The target was a bacterial formyl transferase N-terminal domain-containing protein.

Target sequence: MILARYMQILSNKMCKDFYGKIINIHHSFLPSFKGAKPYHQAYEKGVKILGATAHYVSSELDEGPIIDQSVERVNHSKTPRDLELIGRDLESITLARAVKYHIERRIFINNSKTVIFN

Starting minibinder sequence: PSPAVRNRRAVLRALLRALALVRRRWREAEDDEPAPLDVQIQVVFDPDDPDRVRVDVGPPRPVPRGSPEGRRRARRLLALRAEVRREYAEALRQ

In silico complex, binder last:
Amino acid sequence: MILARYMQILSNKMCKDFYGKIINIHHSFLPSFKGAKPYHQAYEKGVKILGATAHYVSSELDEGPIIDQSVERVNHSKTPRDLELIGRDLESITLARAVKYHIERRIFINNSKTVIFN
Amino acid sequence: PSPAVRNRRAVLRALLRALALVRRRWREAEDDEPAPLDVQIQVVFDPDDPDRVRVDVGPPRPVPRGSPEGRRRARRLLALRAEVRREYAEALRQ
Repeated sequence: MILARYMQILSNKMCKDFYGKIINIHHSFLPSFKGAKPYHQAYEKGVKILGATAHYVSSELDEGPIIDQSVERVNHSKTPRDLELIGRDLESITLARAVKYHIERRIFINNSKTVIFN
Repeated sequence: PSPAVRNRRAVLRALLRALALVRRRWREAEDDEPAPLDVQIQVVFDPDDPDRVRVDVGPPRPVPRGSPEGRRRARRLLALRAEVRREYAEALRQ
């Protein structure tokens, strides 16, 4: 349970001290899927789009200013495993781009939204 | 390029190497395993040193205690976290 305890100690204090300092990546589906195996659930639902969202961490899990998002169209020929690999690649690319913007000092947070400068 | 540009490129390269490791472990997961390894990846910037960056790997939600499956998942996640940290550090050194 070390990882579960680690996630549980992301308190309001840590979120305030690290505001704009922690970038999280999350899958973004419509509809949203809860629980384990989000890409298997996406397969069962027959989604036509996979997505990923990179955002700063706030006091609410999976909420906070969005930095970047990616989408990819998919179709019925994809297996659950295919969707997982495609989705994880989207997560990786989106996270890397968000980190790039951050370390290049291109991101400004305003009223819970971001503006990215070129 | 300037020292700041070189550092940014090194961080991005190291991050991509760490992400590739996680992707490889997903590809190696067997279909009959309990639930595929579901991990959350976060990039944490030191508030006091903008050049110090950490890549954290953990479950997106707390892992329930007490079951043999839960303990096995926790051990696998700890092992993956250690691998990712090592890969990131090695990639920073080039």

All structures and binding effects described here came from computation rather than measurement.

## Round 1: R23V and L77Q

Binder R23, in the first helix, formed a salt bridge with target D89, while L77, in the second helix, had no lasting target contact. With R23V and L77Q, computed binding went down sharply, and the starting design remained the running best. V23 only grazed target R88, D89 and S92, and Q77 stayed clear. The lost salt bridge was the likelier cause, since valine is short and uncharged.

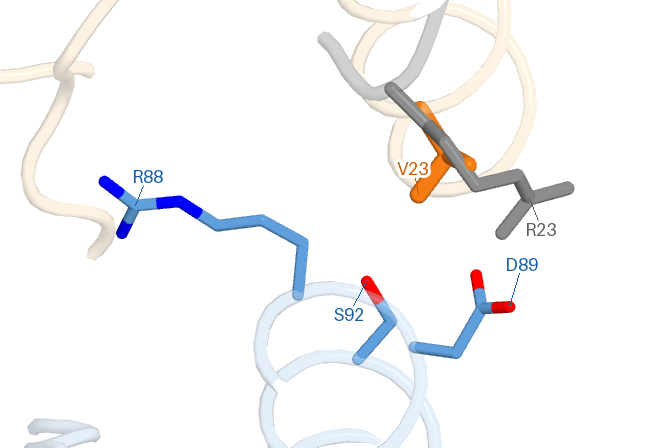
R23V beside target R88, D89 and S92, with the old side chain gray, the new one orange and target residues blue. Each close-up shows one of several predicted models, with close polar atoms joined by dashes; the text counts only contacts that most of the models share.

## Round 2: L19M and P64K

The replacements were L19M, at a first-helix residue resting on target S92, and P64K, at a loop residue without steady contact. The variant scored below the running best and was dropped. M19 reached target S92, L95 and A96, and binder P47 gained target D17, but binder R27 lost its backbone hydrogen bond to target R81. These mixed changes did not clearly explain the decline.

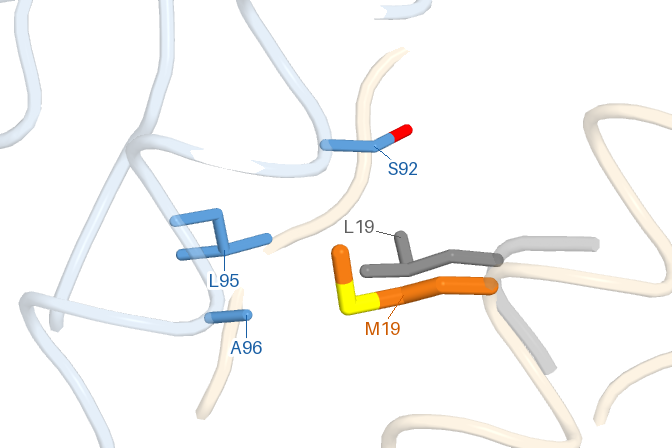
L19M with target S92, L95 and A96.

## Round 3: Q42H, V43M and F45E

All three replacements fell in the binder's first strand. Q42 lay against target I22 and N24. V43 paired its backbone with target I23 and touched L95 and V99, while F45 paired with target K21 and nestled among K21, I23, H102 and I103. The predicted effect was strongly negative, and the variant was discarded. It had no reliable placement on the target. Putting a charge into the largely nonpolar site of F45 was a plausible cause, though the other replacements could have contributed.

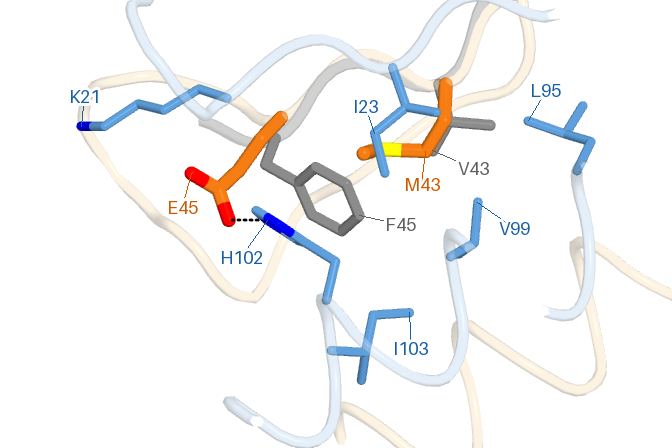
V43M and F45E among target K21, I23, L95, V99, H102 and I103.

## Round 4: N7R, W26P and A74R

Binder W26, in the first helix, leaned on target R88 and hydrogen-bonded through its backbone to R81. The helical residues N7 and A74 had no steady contacts. The variant came out far behind in the prediction and was not kept. Its binding position was uncertain. Proline lacks the backbone NH that a helix needs, so W26P may have distorted this segment.

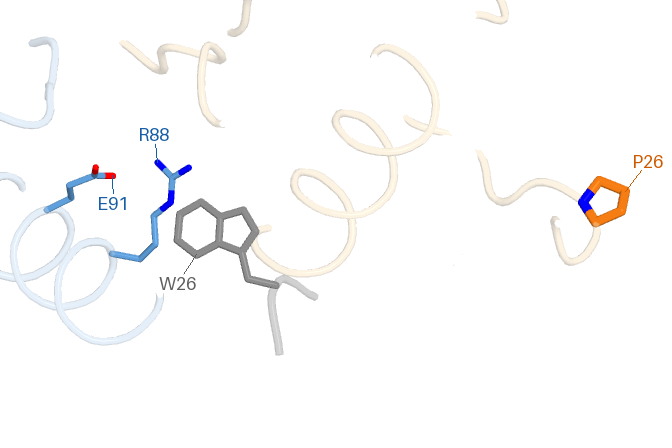
W26P near target R88 and E91, overlaid on the earlier design's pose.

## Round 5: R27E

Binder R27, in the first helix, packed against target L85 and made a backbone hydrogen bond to R81. R27E alone was expected to reduce affinity greatly, so arginine stayed. The binder shifted, and E27 hardly reached either residue. Although glutamate could in principle attract R81, the long arginine side chain apparently seated this part of the helix better.

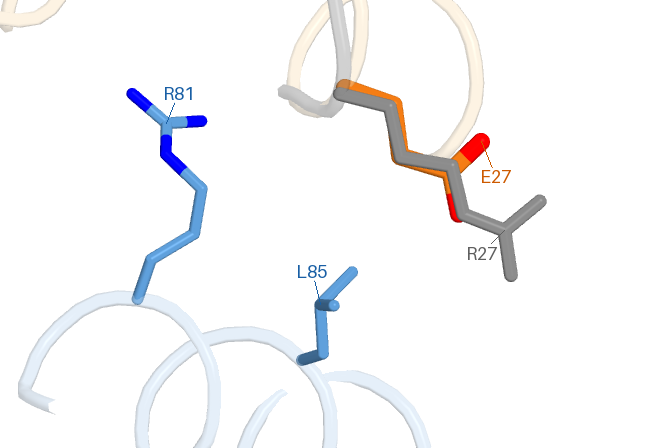
R27E beside target R81 and L85.

## Round 6: R23M and F45L

These replacements changed binder R23, the salt-bridge partner of target D89, and F45, the strand residue set among target K21, I23, H102 and I103. The pair scored far below the running best and was set aside. No dependable pose emerged. Methionine removed a charge and leucine removed an aromatic ring, and either loss could have been responsible.

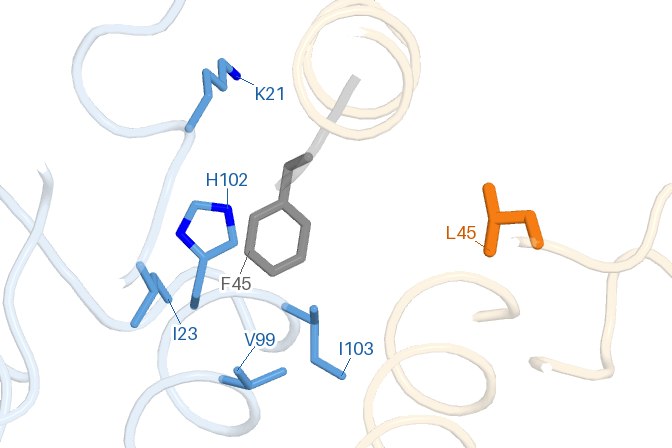
F45L among target K21, I23, V99, H102 and I103, overlaid on the earlier design's pose.

## Round 7: L19H and I41F

Binder L19, in the first helix, touched target S92, and I41, in the first strand, touched target L95. With L19H and I41F, computed binding went up, and this design became the running best.

The binder settled into a new position. H19 hydrogen-bonded to target E91 and packed against E91 and L95. F41 kept L95, added I25 and paired its backbone with I25. Binder R23 traded its salt bridge with target D89 for one with E91, and L16 reached target S92, while W26 lost its bond to target R81. Polar partners for E91 and longer strand pairing probably helped, but neither replacement could be credited alone.

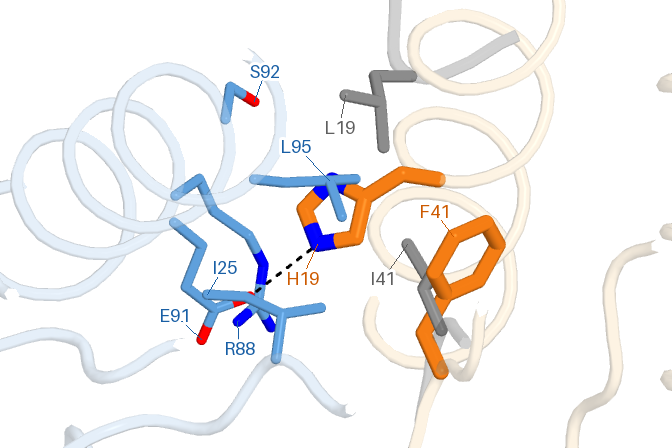
I41F and L19H with target I25, R88, E91, S92 and L95.

## Round 8: F45Y

F45Y added a hydroxyl to the binder strand's ring that lay among target K21, I23, H102 and I103. The predicted effect was large and negative, and phenylalanine was retained. The model could no longer place the binder with confidence. Because this replacement stood alone, it suggested a snug site with little room or hydrogen-bonding support for a polar tip.

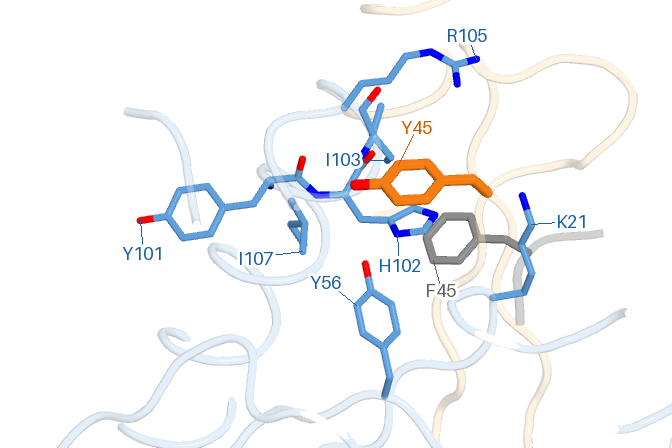
F45Y near target K21, H102, I103 and R105, overlaid on the earlier design's pose.

## Round 9: L16V

Binder L16, in the first helix, rested on target S92 and A96. L16V scored level with the running best and was not adopted. The shorter valine just brushed both residues, while binder L12 picked up target K100. Close packing at position 16 therefore seemed dispensable.

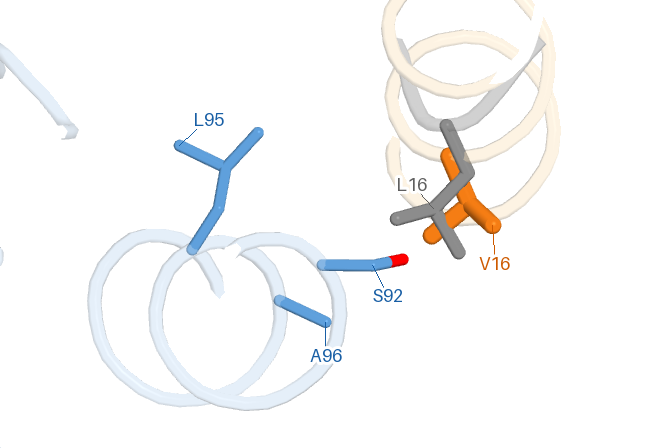
L16V facing target S92, L95 and A96.

## Round 10: L12M

One helical turn away, binder L12 sat against target A96 and V99. L12M left computed binding essentially unchanged, so leucine stayed. M12 held both contacts and extended to target K100. Elsewhere, binder V57 gained a hydrogen bond to target Y6, and binder R61 formed a salt bridge with target D62 as binder Q40 lost its bond there. Either nonpolar side chain appeared to suit this patch.

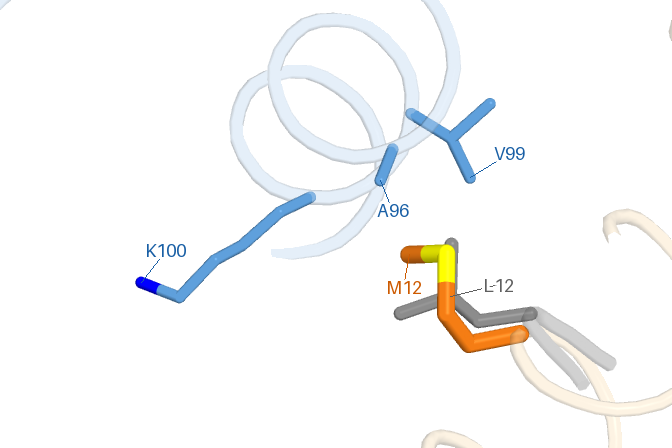
L12M with target A96, V99 and K100.

## Round 11: A35V, D38G and F45L

In the binder loop before the first strand, A35 touched target K37 and D38 hydrogen-bonded to target H27. F45 still occupied its site by target I23, H102 and I103. Together the replacements were expected to reduce affinity severely, and none was kept. The complex had no trustworthy pose. Glycine could have loosened the loop, but every variant that altered F45 had fared poorly, pointing again to that ring.

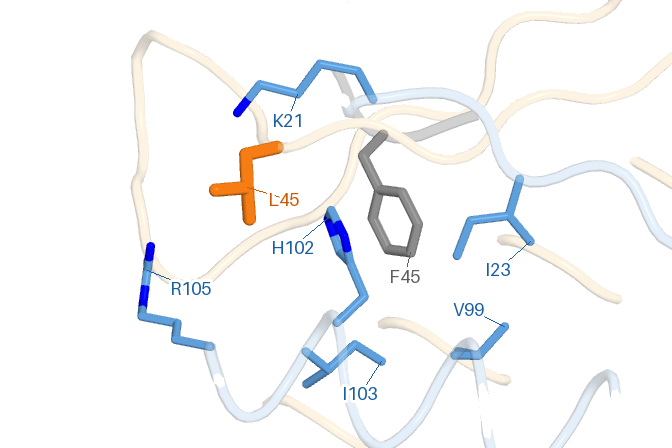
F45L near target K21, I23, V99, H102, I103 and R105, overlaid on the earlier design's pose.

## Round 12: A4R, W26V and V39A

Binder A4 and W26, in the first helix, and V39, in the following loop, had no steady target contacts at this stage. The variant came out ahead in the prediction, and all three replacements passed into the running best.

V26 and A39 stayed off the target, and R4 lay near the similarly charged target R105. Binder P36 gained target A36, but hydrogen bonds were lost from binder D38, Q40 and F41 to target H27, D62 and I25, respectively. The contacts did not account for the gain.

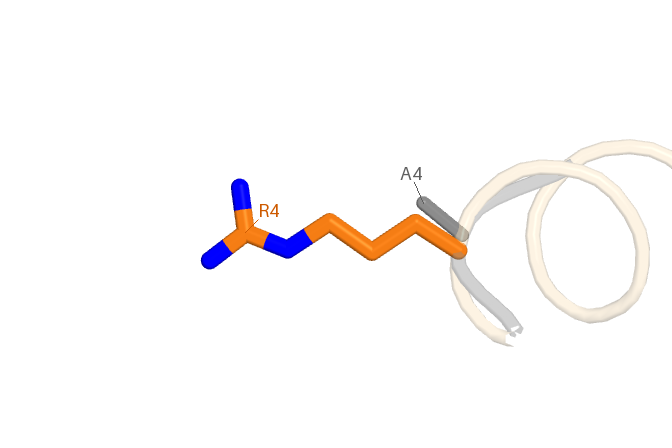
A4R, with no target residue near enough to be drawn.

## Round 13: V43I, V57E and P62S

Binder V43 paired its backbone with target I23 and packed against V99. V57, in the second strand, had no steady contact, and the loop residue P62 touched target Y6. Computed binding went down steeply, leaving the running best as it was. No convincing pose was found. As with methionine earlier, a larger residue at 43 may have crowded the strand pairing, though neither was tested alone.

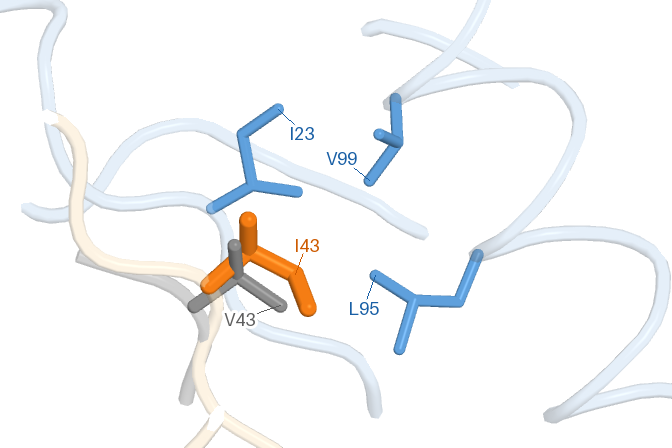
V43I beside target I23, L95 and V99.

## Round 14: V11Y, Q40L and F41H

In the binder's first strand, Q40 lightly touched target R5 and N24, and F41 packed against target I25 and L95. V11, in the first helix, had no lasting contact. This combination scored well below the running best and was dropped. Its placement was unresolved. A polar histidine was perhaps a poor match for I25 and L95, and leucine at 40 gave up side-chain hydrogen bonding, but the effects could not be separated.

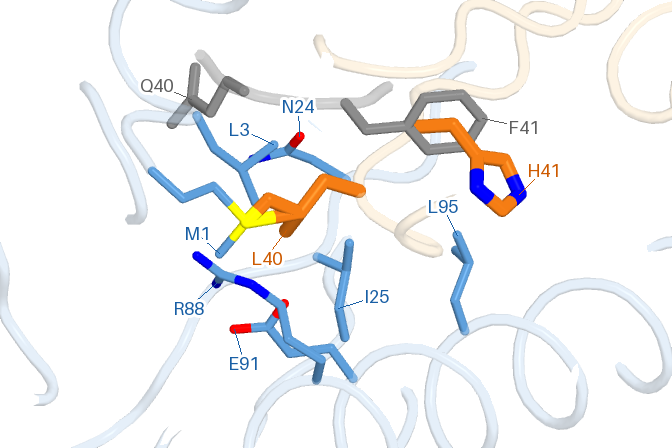
F41H and Q40L near target N24, I25, E91 and L95.

## Round 15: R8W and L15V

Both positions lay in the binder's first helix. R8 touched target I103 and sat close to the positive R105, while L15 touched target V99. The predicted effect was about neutral, and neither replacement was carried forward. W8 packed against target K100 and I103, and V15 met L95 instead of V99. Binder R4 gained contact with target I103 but approached the positive K21, and L16 lost target S92. These gains and losses may have balanced.

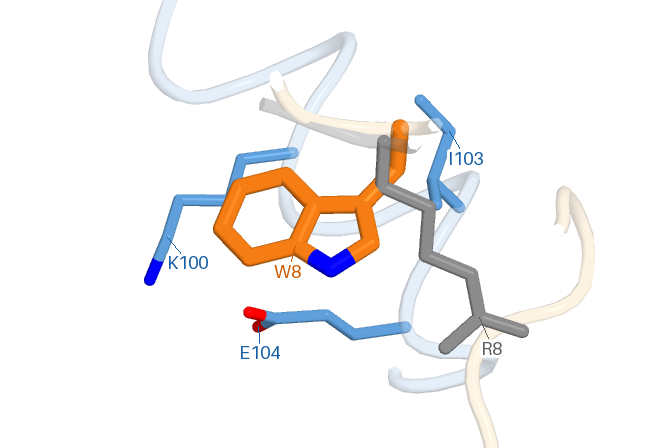
R8W with target K100, I103 and E104.

## Round 16: P60S

Binder P60 lay in a loop with no steady target contact. P60S was expected to enhance affinity and joined the running best. S60 itself only skimmed target L61 and D62. However, binder Q40 gained a hydrogen bond to target N24 and packing on H26, and F41 recovered its backbone pairing with target I25. Removing the rigid proline may have let the first strand settle more closely.

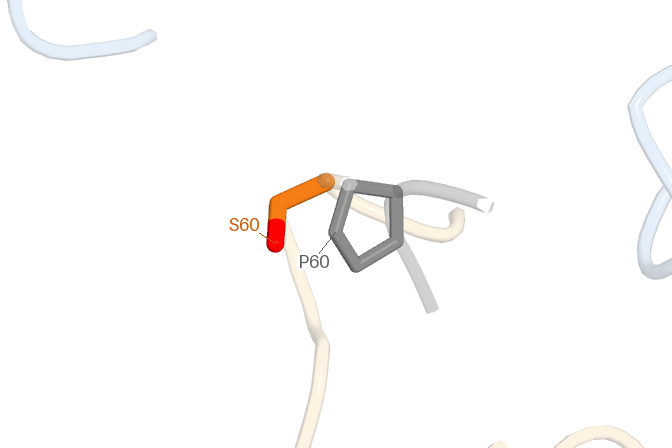
P60S, with no target residue near enough to be drawn.

## Round 17: Q42N, P59I and L77R

Binder Q42, in the first strand, packed against target I22 and N24 and hydrogen-bonded to N24. The loop residue P59 grazed target Y6 and L61, and L77, in the second helix, had no steady contact. The variant came out behind in the prediction and was not kept.

N42 retained I22 and the hydrogen bond but no longer packed on N24, while I59 and R77 made no lasting contact. Binder R23 and F41 gained hydrogen bonds to target I25 and N24, respectively. However, Q40 lost its packing on target N24 and H26, and F41 lost its backbone pairing with I25. The shorter asparagine may have disturbed the strand's fit.

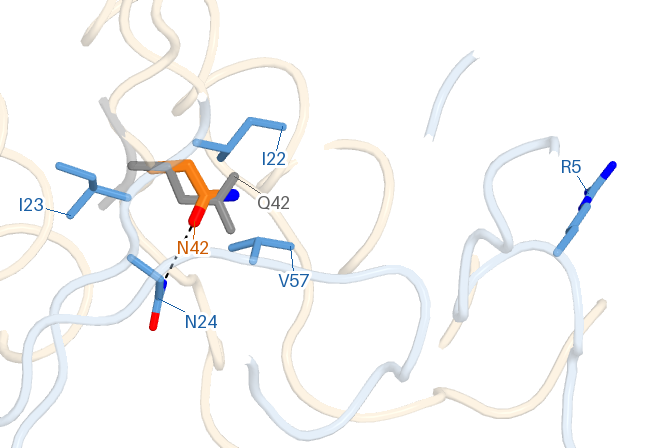
Q42N with target R5, I22, I23, N24 and V57.

## The final design

The best design overall came from round 16. It carried A4R, L19H, W26V, V39A, I41F and P60S, scored far above the starting design in predicted binding, and had a confidently modelled interface.

Final sequence: PSPRVRNRRAVLRALLRAHALVRRRVREAEDDEPAPLDAQFQVVFDPDDPDRVRVDVGPSRPVPRGSPEGRRRARRLLALRAEVRREYAEALRQ

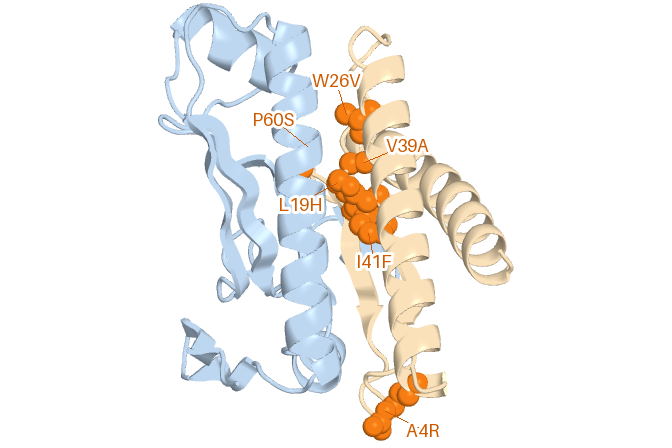
The final complex, with the target pale blue, the binder pale orange and side chains that differ from the start as orange spheres.

## What the predictions favored

The predictions favored a binder strand paired with the target's backbone, joining binder F41, V43 and F45 to target I25, I23 and K21. Phenylalanine at 45 was the clearest requirement, since even tyrosine carried a large predicted cost. Evidence from combined replacements also favored a nonpolar ring at 41, a compact valine at 43, and glutamines at 40 and 42 to meet target N24.

Along the binder's first helix, nonpolar residues at 12, 15 and 16 covered target S92, A96 and V99 and tolerated modest changes. Farther along, the preferred side chains were polar: H19 and R23 engaged target E91, and R27 formed a salt bridge with target E84. Serine was favored over proline at binder position 60, probably for an indirect reason.

The predictions argued against replacing binder F45 or reversing the charge at 27. Less directly, they also disfavored removing the charge at 23, enlarging 43, or putting proline into the helix at 26.